The target is a peptidylprolyl isomerase: MGVDLETISPGDGRTFPKKGQTCVVHYTGMLQNGRKFDSSRDRNKPFKFKIGRQEVIKGWEEGVAQMSLGQRAKLTCSPDVAYGATGHPGVIPPNATLIFDVELIRIE

The starting antibody Fv, with its heavy (HC) and light (LC) chains each numbered sequentially: VH: QVQLVQSGAEVKKPGASVKVSCKASGYTPLRSYINWMRQAPGQGLEWMGWISLNDGETTYADKFQGRVTFTLDTSISTAYMELSRLRSDDTAVYYCARAEKLLSWFVLGKWGQGTLVTVSS VL: DVVMTQSPLSLPVTLGQPASISCRSSQSLLDSKIYSSFHWYLQKPGQSPQLLIYLITNRAWGVPDRFSGSGSGTDFTLKISRVEAEDVGVYYCMQHSDDSVTFGQGTKLEIK

The predicted pose of the binder on its target:
């Protein structure tokens, strides 16, 4: 409901992250108006997180869980699965819809 | 509107301890931290460490290790910083600031109003 | 242990003129052993610090476009294209890693 997943490039279609596994991703995060607020590609260093451990916003918990190994997808996260009414002061406005280009590089 | 409200100014003698409170409101689903900084009169900002609002894990800056303790009372959404064995050079304004991890990084986006602690020798 | 060194520490500027503040880290912030993030803060007189620039180049919401940040590795620069009266205060660079935060000494900007 709060996250919409749109495939940019398909993955293997059979290897999906399981709770507790480490997902290794590249991402670019944008506001709905296209303004980039973050990118792991700009730092040339993949981001790692353990899925199912609330290390990332709900939209990522739900969205990346639906991605197969090697998939690149656009995640559109409504505020209720992102930073809500609080936002992230100075960075993410209140009630912001966020768009992520996420590539699932590896599951460890 | 201020979301971090700190306790009032304190005057202490050398050797005493001080405990500053920081009431942090607002819930986030991501890992959040209360950072503590201080600023001596006319001087720059100095980081003292942080405490995780999610699990109470602490990290202390080396300079303060052994003298500072951070605690939480989650029932009233309040973080505490206690600095012991006070010296006159501990006179400073003490700030709390809330950091929320935005994937791999954070900013100190919301700061308390500051608490002046004066240590008179 | 990453040390952040600002230059200059005092910056008197004529109203309407440009200003530039340098911050250097003792180790590359891109080094895989450290991997730190870099931000700028402004503390206006009598106020708590506020975020100005995050991740080297990105203006925080509400920050005028006369502020810009640049740099990489060990050398970072904050520029103000035309200084205004409300820009007075102390500017701090900051780095953070997974287990530490370090501020520069601060640069006090004043209108001369």
């Amino acid at each position: 409901m709060g996250v919409d997943l749109e495939t940019i490039s398909p993955g293997d279609g059979r290897t999906f992250p399981k709770k507790g596994q480490t997902c290794v991703v590249h991402y670019t995060g944008m506001l709905q108006n296209g303004r980039k607020f973050d990118s792991s590609r700009d730092r040339n260093k993949p981001f790692k997180f353990k899925i199912g451990r609330q290390e990332v916003i709900k939209g990522w918990e739900e969205g990346v869980a639906q991605m197969s190994l090697g998939q690149r997808a656009k995640l559109t996260c409504s505020p209720d699965v992102a930073y809500g009414a609080t936002g992230h002061p100075g960075v993410i406005p209140p009630n912001a819809t966020l768009i992520f280009d996420v590539e699932l590089i590896r599951i460890e | 509107q201020v979301q971090l409200v700190q306790s009032g100014a304190e005057v202490k003698k050398p050797g005493a301890s001080v405990k500053v409170s920081c009431k942090a409101s607002g819930y986030t689903p991501l890992r959040s931290y209360i950072n503590w900084m201080r600023q001596a009169p006319g001087q720059g900002l100095e980081w003292m460490g942080w405490i995780s609002l999610n699990d109470g894990e602490t990290t202390y800056a080396d300079k303060f290790q052994g003298r500072v303790t951070f605690t939480l009372d989650t029932s009233i959404s309040t973080a505490y910083m206690e600095l012991s064995r006070l010296r006159s050079d501990d006179t400073a304004v003490y700030y709390c600031a809330r950091a929320e991890k935005l994937l791999s990084w954070f900013v100190l986006g919301k700061w308390g109003q500051g608490t002046l602690v004066t240590v008179s020798s | 242990d990453v040390v952040m060194t600002q230059s200059p520490l005092s910056l008197p500027v004529t109203l309407g003129q440009p200003a530039s503040i340098s911050c250097r880290s003792s180790q590359s912030l891109l080094d895989s052993k450290i991997y730190s993030s870099f931000h700028w803060y402004l503390q206006k007189p009598g106020q708590s610090p506020q975020l100005l620039i995050y991740l080297i180049t990105n203006r925080a919401w509400g920050v005028p476009d006369r502020f810009s940040g640049s740099g990489s590795g060990t050398d970072f620069t904050l520029k103000i294209s035309r200084v205004e009266a409300e820009d007075v205060g102390v500017y701090y660079c900051m780095q953070h890693s997974d287990d530490s935060v370090t501020f520069g000494q601060g640069t006090k900007l004043e209108i001369k």

All structures and binding effects here are computed, not measured.

What follows from HC Leu103Met + HC Ser104Phe + LC Leu55Tyr, when Leu103 nestles among target Tyr27, Phe47, Val56 and Trp60, Ser104 hydrogen-bonds to target Arg43, and Leu55 only grazes the target?

The step is predicted to diminish binding, so the starting design remains the incumbent. HC Met103 meets target Ile57, Trp60 and Phe100, HC Phe104 lies against target Phe47 and Val56, and LC Tyr55 hydrogen-bonds to target Arg43. The added bulk may unsettle the CDR-H3 loop, though no single mutation can be blamed.

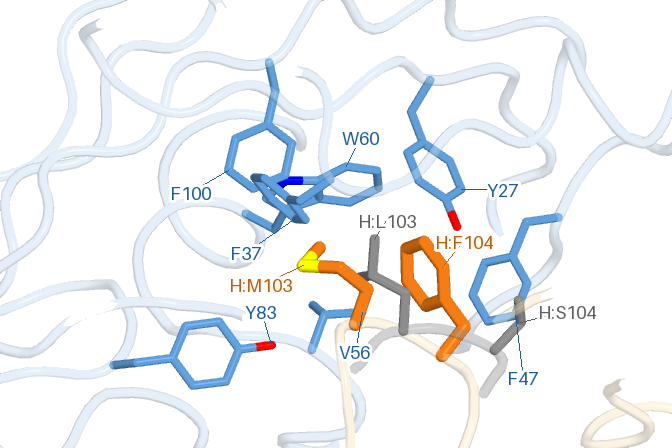
HC Leu103Met + HC Ser104Phe, with old side chains gray, new ones orange and target residues, including Phe47, Val56 and Trp60, blue. Each close-up shows one of several predicted models, with close polar atoms joined by dashes; the text goes by what most predictions agree on, which may be fewer bonds.

How does HC Tyr27Val fare, replacing a CDR-H1 ring that brushes target Thr86?

Predicted binding is about the same, and the incumbent stays. The valine has no lasting target contact, while HC Arg31 gains hydrogen bonds to the backbone of target Gln54 and Val56. The ring seems to contribute little here.

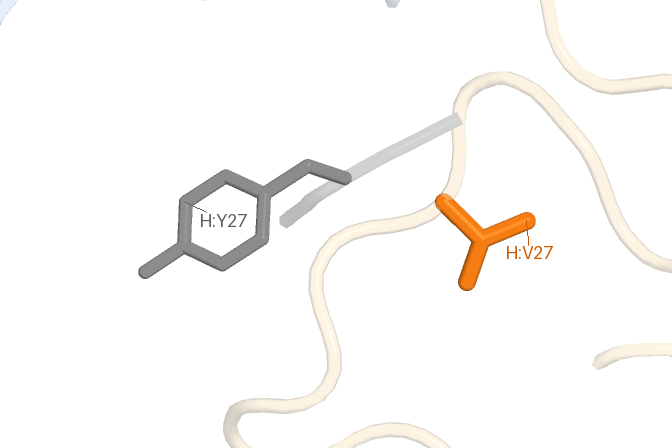
HC Tyr27Val, with no target residue near enough to draw.

HC Glu100 makes a backbone hydrogen bond to target His88, and LC Tyr35 rests on target Arg43 and Lys45. What does HC Glu100Gln + LC Tyr35Val do?

The calculation has no clear preference, and neither mutation is kept. The pose shifts: Gln100 retains the bond and packs against target Tyr83 and His88, while Val35 loses touch with the target. A gain and a loss may cancel.

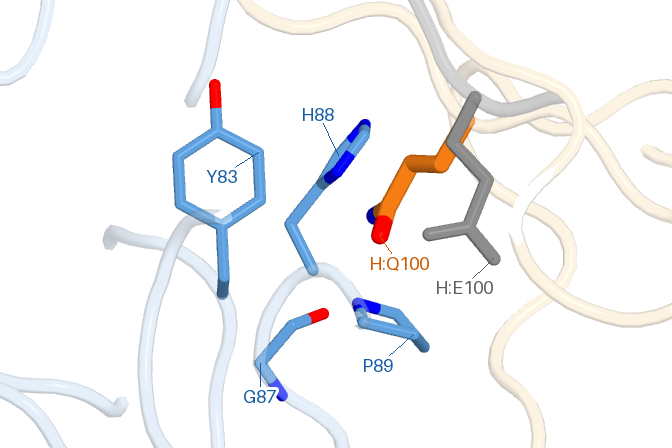
HC Glu100Gln beside target Tyr83, His88 and Pro89.

What about HC Ser104Ala + HC Trp105Phe + LC Lys33Arg? The serine hydrogen-bonds to target Arg43 and touches Phe47, the tryptophan hydrogen-bonds to target Asp38 and touches Val91, and the lysine has no stable target partner.

This step is favored by the calculation and becomes the incumbent. Both hydrogen bonds disappear. Ala104 stays against target Phe47, Phe105 leans on target Arg43, and LC Arg33 remains unengaged. HC Leu103 now reaches target Phe100, suggesting that smaller, nonpolar neighbors let it settle into the aromatic pocket.

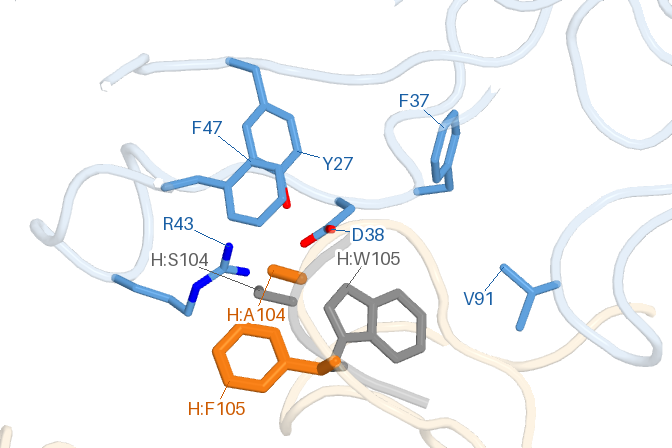
HC Ser104Ala + HC Trp105Phe among target Asp38, Arg43, Phe47 and Val91.

Does LC Ile34Gly matter, at a CDR-L1 position without persistent target contact?

By the model, binding is essentially unchanged, and the incumbent stands. The glycine skims target Arg43 and Lys45, probably too lightly to add much.

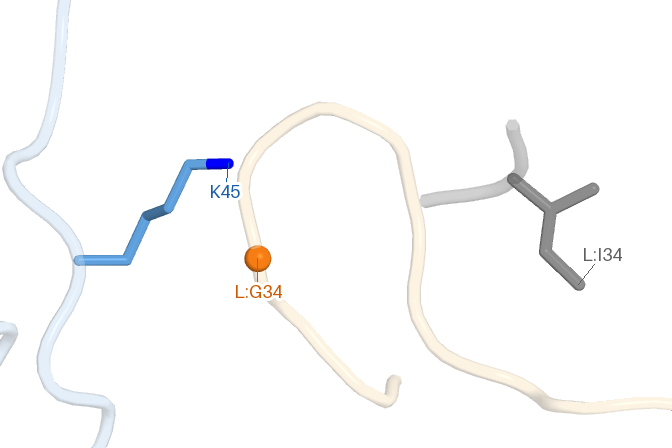
LC Ile34Gly near target Lys45, with the old binder overlaid on the new pose.

What comes of HC Glu100Met + LC His96Asp, when the glutamate lies against target His88 and the CDR-L3 histidine does not engage the target?

The pair is predicted to boost binding and is carried forward. Met100 keeps the backbone hydrogen bond to target His88 and extends its packing to Pro89. An uncharged, flexible side chain plausibly suits those rings better than a carboxylate. LC Asp96 finds no target partner, but could contribute indirectly.

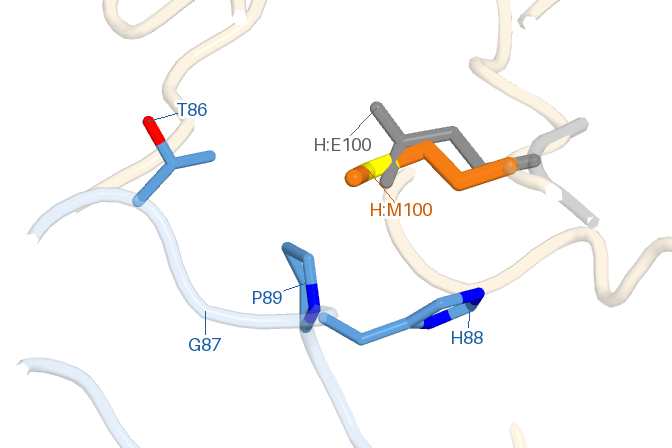
HC Glu100Met alongside target Thr86, Gly87, His88 and Pro89.

HC Leu103 now sits among target Tyr27, Val56, Trp60 and Phe100. How does HC Leu103Gly + HC Phe106Glu + LC Asp96Asn turn out, given that the other two positions lack steady target contacts?

It is strongly disfavored by the calculation and is discarded. The antibody can no longer be placed reliably. Glycine would leave the hydrophobic pocket empty, and glutamate might disturb the loop's support, but their effects cannot be separated.

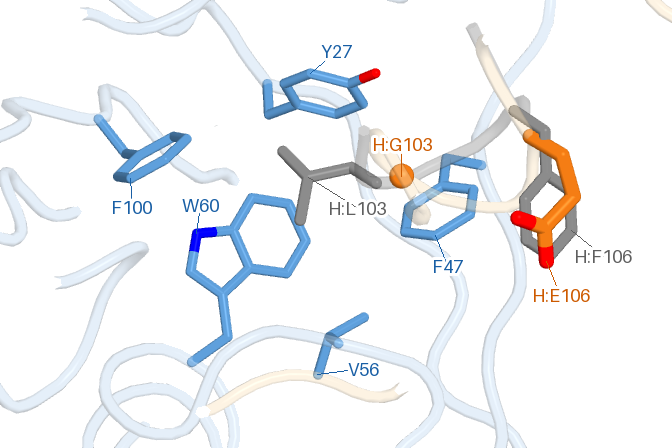
HC Leu103Gly + HC Phe106Glu with target Tyr27, Val56, Trp60 and Phe100.

What is the effect of HC Leu102Ile + HC Gly109Lys, where the leucine contacts target Phe37, Asp38, His88 and Val91, and the glycine just reaches target Pro89?

This variant is far less likely to bind, by the model, and is dropped. No dependable pose emerges. Branching closer to the backbone may spoil the fit at HC 102, or lysine may lack room at HC 109.

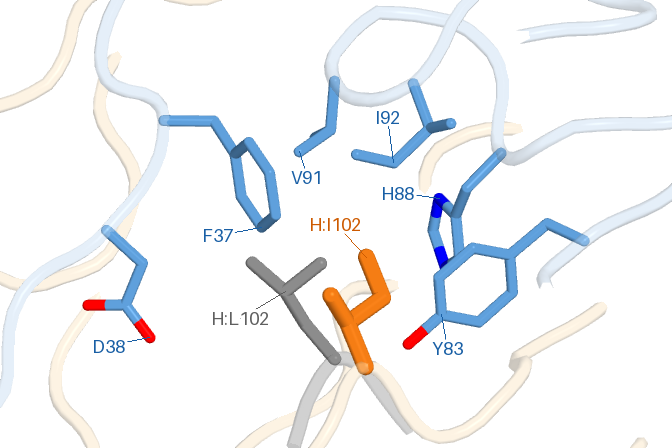
HC Leu102Ile amid target Phe37, Asp38, His88 and Val91.

With HC Ala104 resting on target Phe47 and LC Ser32 grazing target Lys45, where does HC Ala104Ile + LC Ser32Asp lead?

The step is computed to be unfavorable, so the incumbent holds. Ile104 adds contact with target Glu55, and Asp32 forms a salt bridge with target Lys45. However, HC Leu103 loses target Phe100, so bulk at HC 104 may hinder its neighbor's seating.

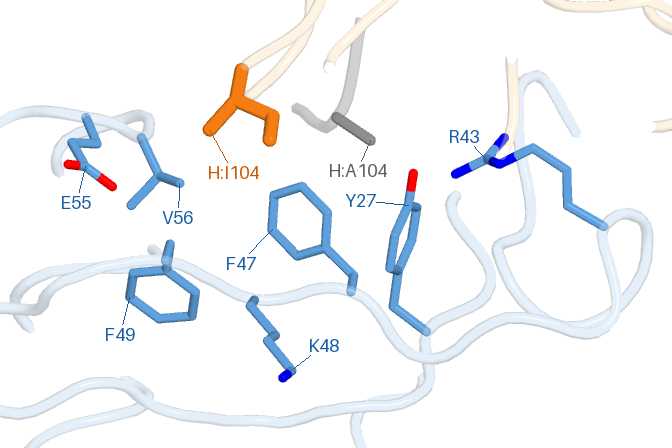
HC Ala104Ile near target Arg43, Phe47 and Glu55.

How does the model respond to HC Thr28Ser, which removes a methyl group from a CDR-H1 residue lightly touching target Thr86?

The mutation is predicted to diminish binding sharply and is not kept. Ser28 makes no steady contact, HC Val2 loses target Pro89, and HC Leu30 loses target Ile57. Threonine may help shape the loop, but its own slight contact does not explain so large an effect.

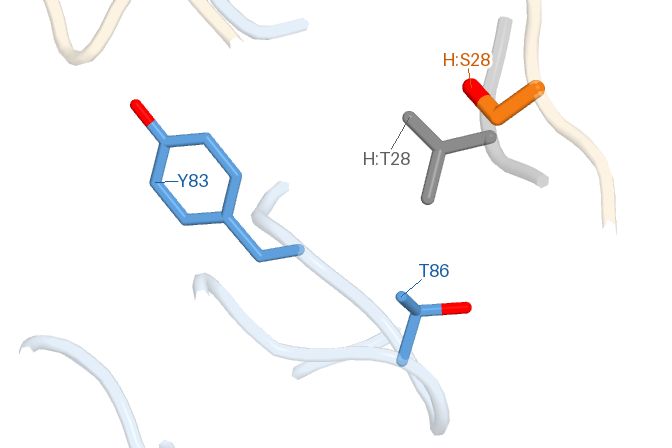
HC Thr28Ser with target Tyr83 and Thr86.

LC Ile34 still has no firm target contact. What does LC Ile34Gly do in the present incumbent?

This time it is disfavored by the calculation, and isoleucine stays. The glycine is unengaged, and LC Tyr35 regains target Lys45. These contacts do not explain the decline, but the contrast with the earlier step suggests that the surrounding sequence matters.

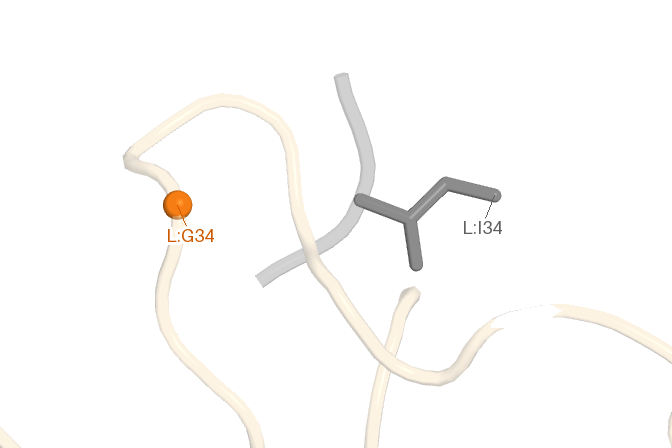
LC Ile34Gly, with the old binder overlaid on the new pose and no target residue close enough to show.

What happens with HC Ala104Ser + HC Phe105Trp, which restores the starting residues at positions now touching target Phe47 and Arg43, respectively?

The reversal is computed to be highly unfavorable and is rejected. Ser104 touches target Phe47, while Trp105 recovers its hydrogen bond to target Asp38 and its packing on Val91. Since LC Arg33 is unchanged, the alanine and phenylalanine matter as a pair, perhaps because a compact fit outweighs that bond.

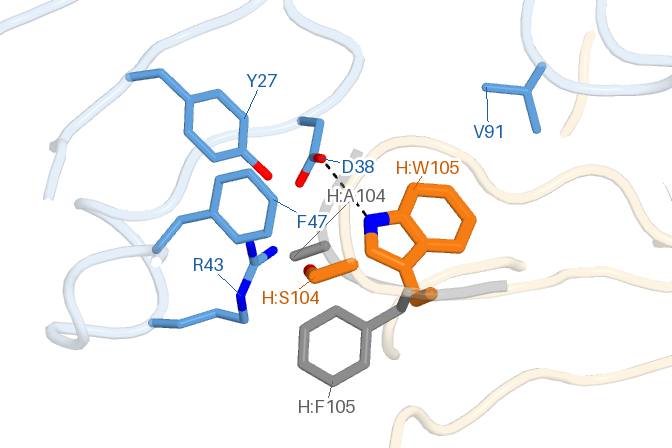
HC Ala104Ser + HC Phe105Trp beside target Asp38, Arg43, Phe47 and Val91.

What does HC Leu108Ile bring, at a CDR-H3 position with no sustained target contact?

The design is more likely to bind, by the model, and becomes the incumbent. Ile108 also stays off the target, but LC Trp61 gains target Leu31 and Arg35 while losing Pro94. The effect is presumably indirect, perhaps through packing within the antibody.

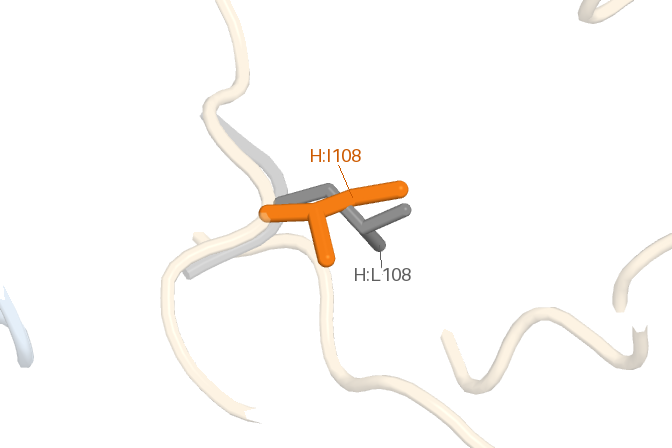
HC Leu108Ile, with no target residue within drawing range.

How does HC Lys101Gln + HC Val107Leu + LC Ile56Ala compare? The lysine skims target Glu55, Tyr83 and His88, the valine rests on target His88, and the isoleucine lacks a regular target partner.

The calculation disfavors the combination, leaving the incumbent in place. Gln101 hydrogen-bonds to the backbone of target Glu55, and Leu107 keeps target His88. LC Trp61 loses target Leu31 and Arg35, which may outweigh the new bond.

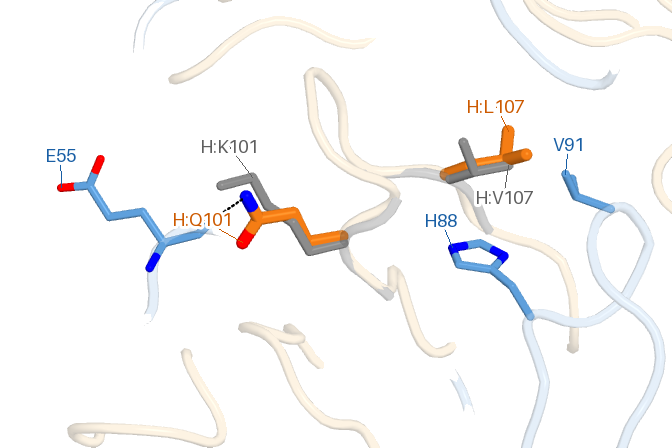
HC Lys101Gln + HC Val107Leu with target Glu55, His88 and Val91.

The best design, strongly favored over the start by the calculation, carries HC Glu100Met + HC Ser104Ala + HC Trp105Phe + HC Leu108Ile + LC Lys33Arg + LC His96Asp: VH: QVQLVQSGAEVKKPGASVKVSCKASGYTPLRSYINWMRQAPGQGLEWMGWISLNDGETTYADKFQGRVTFTLDTSISTAYMELSRLRSDDTAVYYCARAMKLLAFFVIGKWGQGTLVTVSS VL: DVVMTQSPLSLPVTLGQPASISCRSSQSLLDSRIYSSFHWYLQKPGQSPQLLIYLITNRAWGVPDRFSGSGSGTDFTLKISRVEAEDVGVYYCMQDSDDSVTFGQGTKLEIK

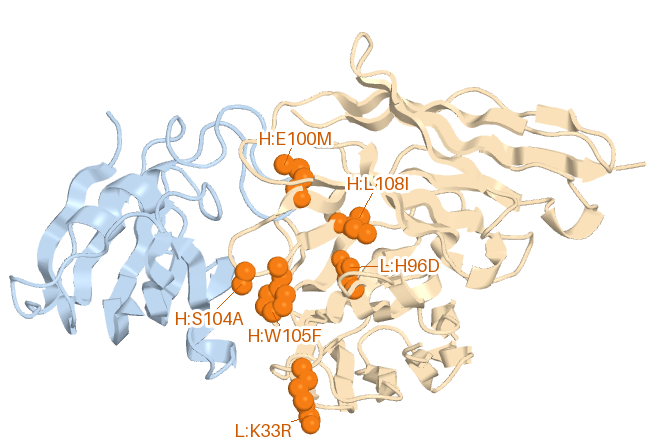
The final complex, with the target pale blue, the binder pale orange and side chains that differ from the start as orange spheres.

Against this target, the predictions favor a compact, largely nonpolar CDR-H3. HC Leu103 occupies the pocket of target Tyr27, Trp60 and Phe100, while HC Leu102 covers target Phe37, His88 and Val91. Around them, the preferred combination has methionine at HC 100 against target His88, a small alanine at HC 104 against target Phe47, phenylalanine at HC 105 against target Arg43, and a supporting isoleucine at HC 108. The aromatic LC Tyr54 and Trp61 extend the interface, hydrogen-bonding to the backbone of target Phe37 and Gly90, respectively.

The predictions argue against trimming HC Thr28 or LC Ile34 and, from combined mutations only, against adding bulk at HC 104 or replacing either central leucine. They appear to reward the fit of the whole loop more than an extra hydrogen bond or salt bridge.